Mutating a minibinder against a Flavobacterium columnare protein

The target was a DUF5071 domain-containing protein from Flavobacterium columnare, possibly a single domain of it. Its binding site spanned helices and loops, with tryptophans and a methionine among many acidic side chains.

Target sequence: MNKSNLIPKNKEDVEFIKELELQSIEKVKEVIEELLEWMQDGNWPQASLIANYLKPHLNYFEKEIINVLNTNDDMWKYWIMKSLVLNSNEMPSKKILDKISQICYNPTQDEKESEVDIVAYEILNKYTSLPRSSKSEP

Starting binder, 85 residues: MRRLVIYVDPEDVEYVFEYLERRLKLRRNGEVVNSPDVTAWYDEDEGVFYVEAFSEEALSEEEFERLAKYFERMTLGGEVYIEEV

All structures and effects described here are model predictions, and none was measured experimentally. The binder met the target through two helices and nearby loops. Each variant was made from, and compared with, the best design so far, called the parent sequence. Mutations always refer to the binder.

In the K25R+L76R variant, which altered two loop positions, binding was predicted to be weaker than in the parent sequence. R25 kept lysine's salt bridge to target D74 and added bridges to D110 and E113. However, L76 had rested against target N10, K11 and E12, whereas R76 only grazed E12. That lost packing may have outweighed the new charge pairs.

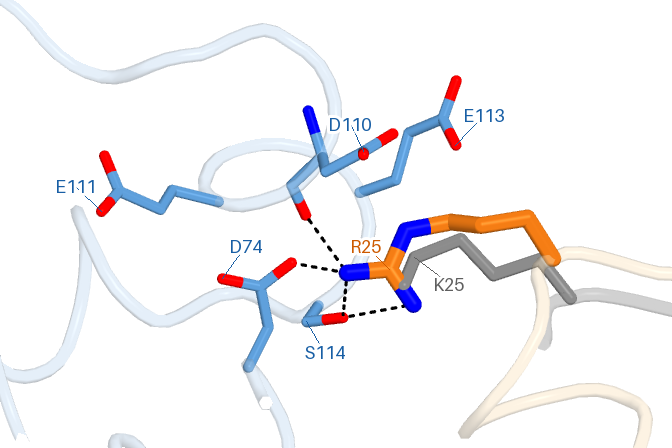
K25R with target D74, D110, E111, E113 and S114, showing the old side chain in gray, the new in orange and target residues in blue. In every panel, a dashed line is a polar contact in that particular model; the text goes by what most predictions agree on, which may be fewer bonds.

The Y70F mutant, in helix 2, was expected to bind far more avidly. Phenylalanine kept tyrosine's packing against target Q40 and D41 and also reached W44, although binder R73 lost a hydrogen bond to the backbone of target E37. Removing the hydroxyl probably let the ring settle against the tryptophan. This variant became the parent sequence.

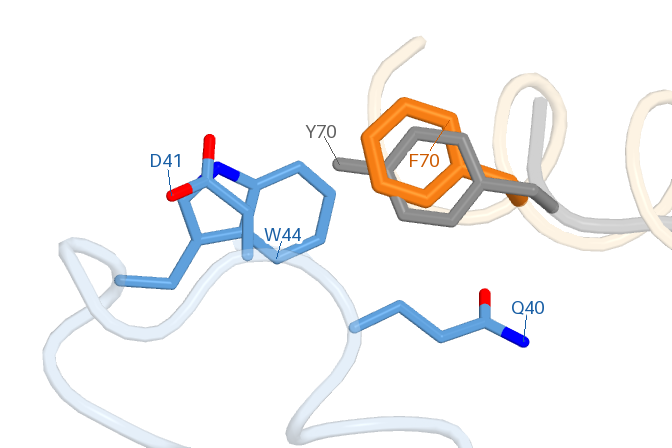
Y70F with target Q40, D41 and W44.

For Y15H+R66V, with a mutation in each helix, the computed result was much weaker binding. Y15 had hydrogen-bonded to target D41 and W44, but the shorter histidine retained only the D41 bond. Valine lost R66's packing against target T71 and W76. Either loss could have contributed.

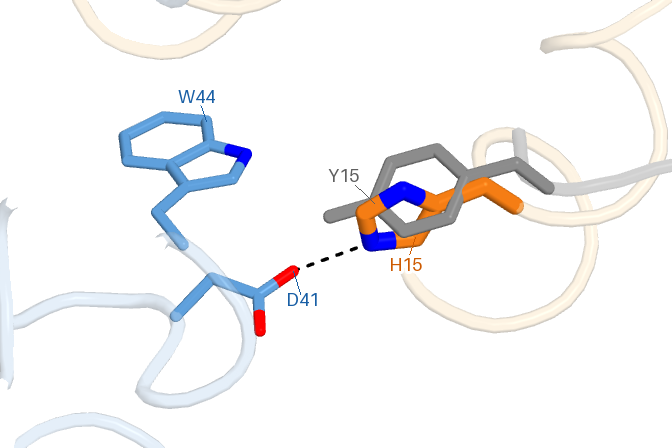
Y15H with target D41 and W44.

The binding outlook for R23K, in helix 1, was strongly negative. Lysine preserved the salt bridge to target D73 but packed against M75 instead of D73, and binder E63 lost its hydrogen bond to target N72. Arginine's broad, flat tip may fit here better, though contacts gained elsewhere left the large drop poorly explained.

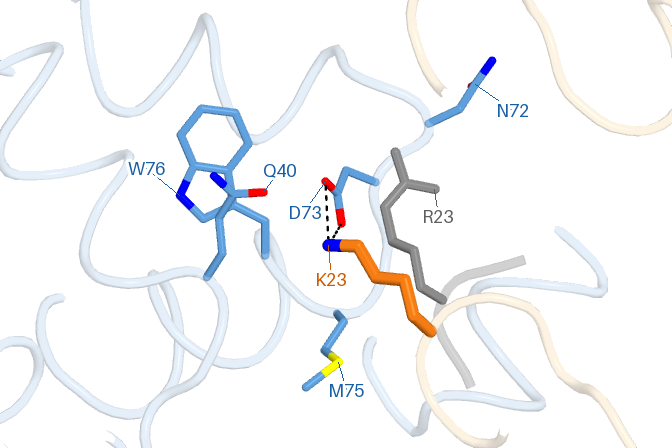
R23K with target Q40, N72, D73, M75 and W76.

Against the parent sequence, Y19V+L76I was predicted to be a far poorer binder. Y19, in helix 1, had lain against target M75, and L76 against target N10, K11 and E12. The variant could not be placed reliably on the target, so its contacts were unknown.

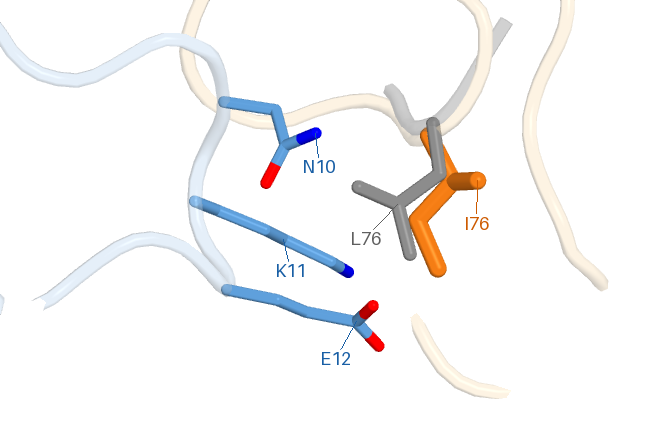
L76I with target N10, K11 and E12.

With Y19V alone, predicted binding was also much weaker, again without a dependable pose. Valine is probably too short to replace an aromatic ring against target M75. This mutation was enough to account for the preceding result, leaving the effect of L76I unresolved.

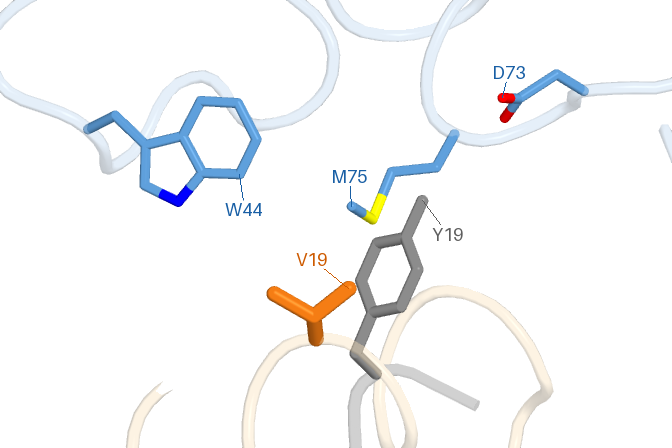
Y19V with target W44, D73 and M75.

The K25N mutant was expected to bind far less avidly. K25 had formed a salt bridge with target D74, packed against D110 and hydrogen-bonded to S114. No trustworthy pose emerged, but a short, neutral asparagine plausibly lacks both the reach and the charge for this acidic patch.

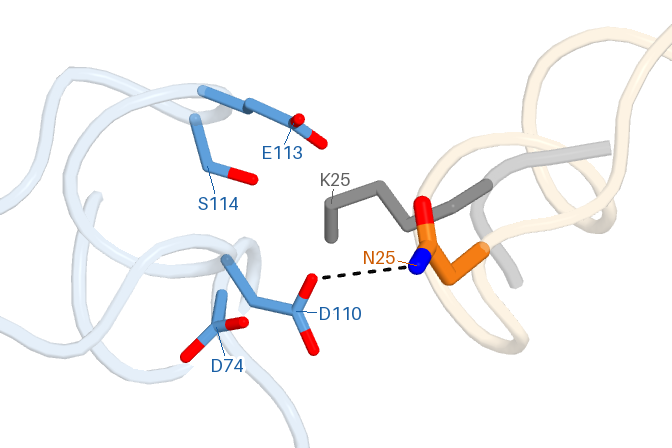
K25N with target D74, D110, E113 and S114.

Computation for M74N, in helix 2, gave much weaker binding. Methionine had packed against target W44; asparagine kept that contact and added a hydrogen bond to it. Burying a polar amide costs its interactions with water, and the new bond may not have repaid that cost.

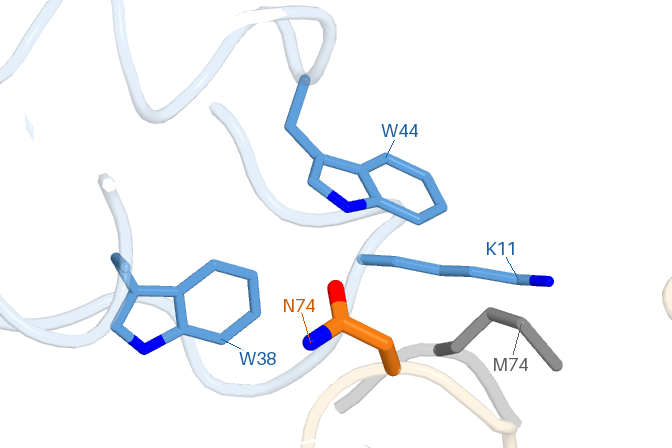
M74N with target K11, W38 and W44.

For R22W+K25R, in helix 1 and a nearby loop, the binding outlook was strongly unfavorable. Tryptophan extended R22's packing on target M75 to Y78 and W79, while R25 again added salt bridges to target D110 and E113. These richer contacts did not explain the decline, and neither mutation could be singled out.

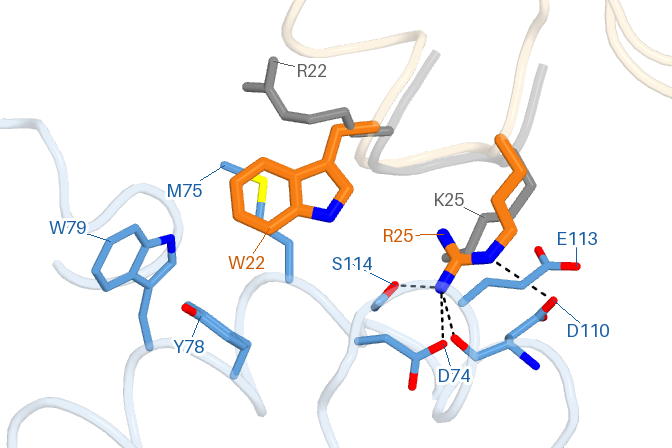
R22W+K25R with target D74, M75, Y78, W79, D110, E113 and S114.

F70L was predicted to leave the binder far poorer than the parent sequence. Leucine still touched target Q40 and W44 but lost D41, and binder R73 no longer packed on target W44. Together with Y70F, this suggested that the position needed a flat, nonpolar ring, and that hydrophobicity alone was insufficient.

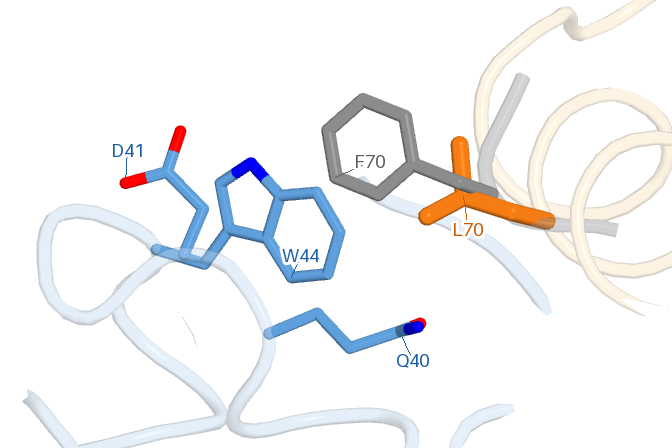
F70L with target Q40, D41 and W44.

In the variant carrying only Y15H, the modelled association was much weaker. This time histidine held neither of tyrosine's hydrogen bonds to target D41 and W44, and binder K25 lost its bond to target S114. Y15H was thus harmful without R66V, probably because histidine cannot reach as far as the tyrosine hydroxyl.

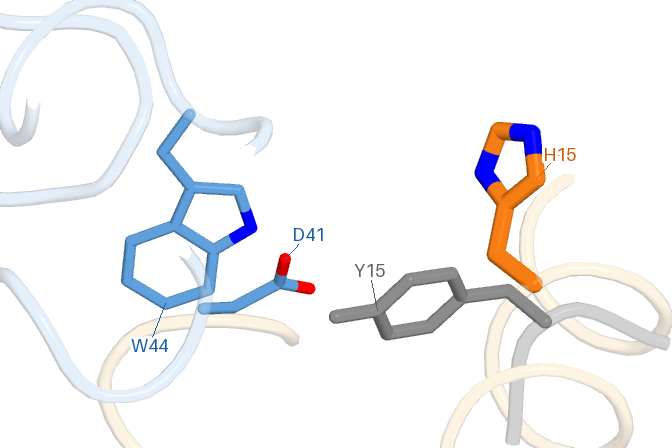
Y15H with target D41 and W44.

The K25R+R66K mutant was expected to bind far less avidly. Both mutations conserved charge, yet no reliable pose remained to show what became of K25's contacts with target D74, D110 and S114, or R66's with T71 and W76. Every variant containing K25R had ranked below its parent sequence, but always with another mutation present.

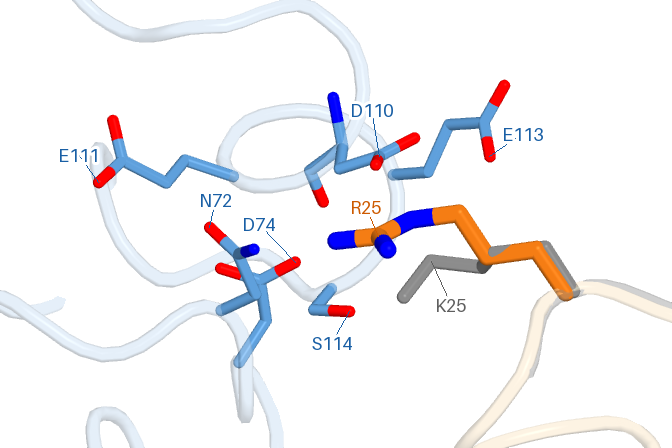
K25R with target N72, D74, D110, E111, E113 and S114, the variant being overlaid on the parent sequence's pose.

Much weaker binding was computed for R23H+R73Y, which changed both helices. R23 had formed a salt bridge with target D73. Binder R73 had formed one with target E37 while lying against W38 and W44. The variant's placement was uncertain, but removing positive charges from an acidic interface was a plausible cause.

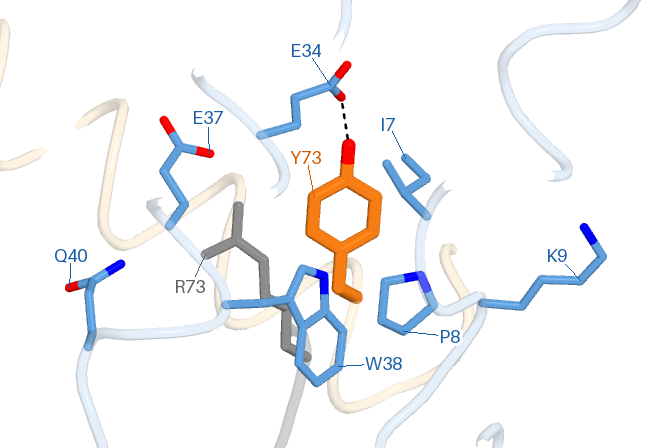
R73Y with target I7, P8, K9, E34, E37, W38 and Q40.

The binding outlook for E72S+M74L, both in helix 2, was positive. Neither glutamate nor serine at position 72 made a lasting target contact. Leucine kept methionine's packing on target W44 and added K11, while binder K69 gained packing against target E37. A snugger nonpolar fit or less negative charge near an acidic target could have helped, but the mutations were not separated. Both were carried into the new parent sequence.

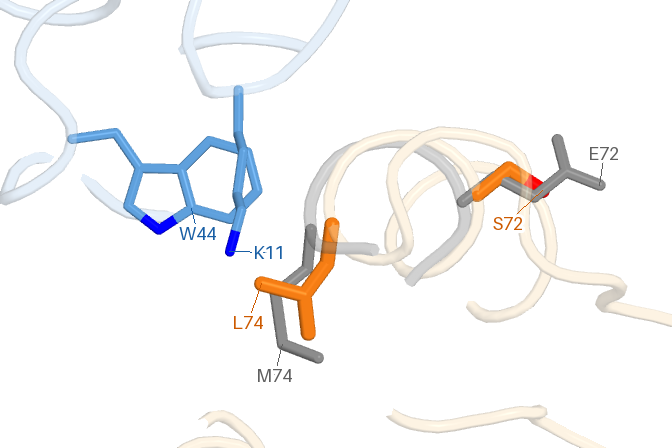
E72S+M74L with target K11 and W44.

Against this parent sequence, Y15I+R23M, both in helix 1, was predicted to be a far poorer binder. Isoleucine lost all of Y15's contacts with target D41 and W44. Methionine traded R23's salt bridge with target D73 for packing on M75. Binder Y19 picked up a hydrogen bond to target D41, which apparently did not compensate.

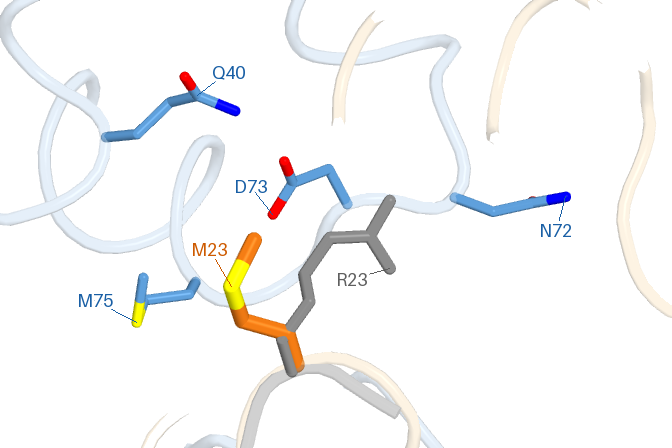
R23M with target Q40, N72, D73 and M75.

In the Y19F+R66H variant, predicted binding was about as strong as in the parent sequence. F19 still packed on target M75, suggesting that the ring mattered more than its hydroxyl. H66 kept R66's contact with target W76 and gave up T71, but hydrogen-bonded to Q40 and D73. Offsetting effects could not be excluded, and the parent sequence was retained.

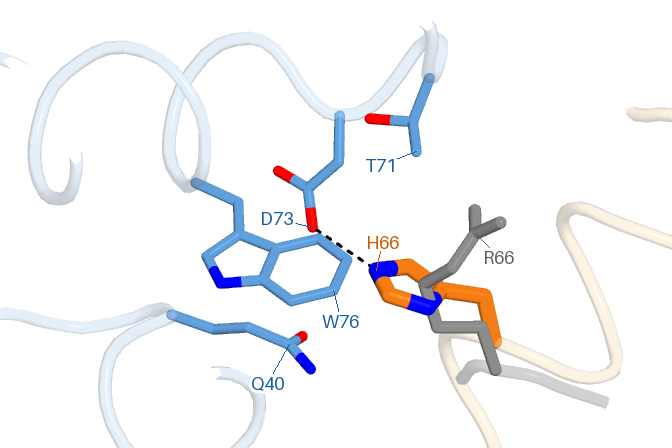
R66H with target Q40, T71, D73 and W76.

The best design overall carried Y70F+E72S+M74L. It had a confidently modelled interface and was predicted to bind far better than the starting binder.

Final sequence: MRRLVIYVDPEDVEYVFEYLERRLKLRRNGEVVNSPDVTAWYDEDEGVFYVEAFSEEALSEEEFERLAKFFSRLTLGGEVYIEEV

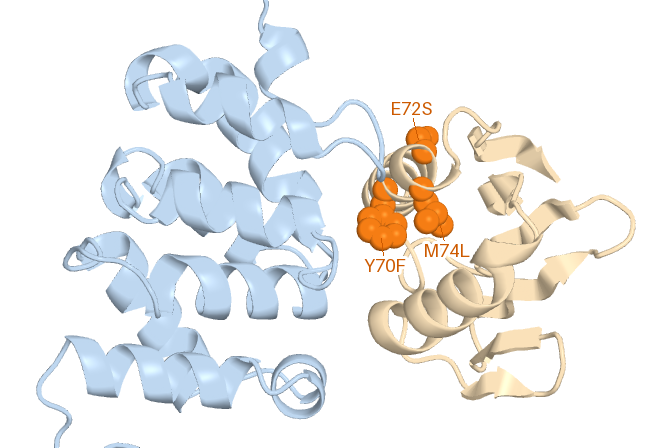
The final complex, with the target in pale blue, the binder in pale orange and side chains differing from the start as orange spheres.

For this target, the predictions favored nonpolar packing around its W44, supplied by phenylalanine at binder position 70 and leucine at 74, the latter tested alongside serine at 72. They also favored tyrosine at 15 for hydrogen bonds to target D41 and W44, and an aromatic ring at 19 against target M75. Binder L76 covered the target's N10 to E12 loop. Long, positive binder side chains met the acidic residues: R23 at target D73, K25 at D74, and K69 and R73 at E37.

The predictions argued against smaller side chains at binder positions 15, 19 and 70, a polar amide at 74, and loss of charge and reach at 25. Even exchanging arginine for lysine at 23 was unfavorable, and extra salt bridges or hydrogen bonds did not by themselves signal better predicted binding.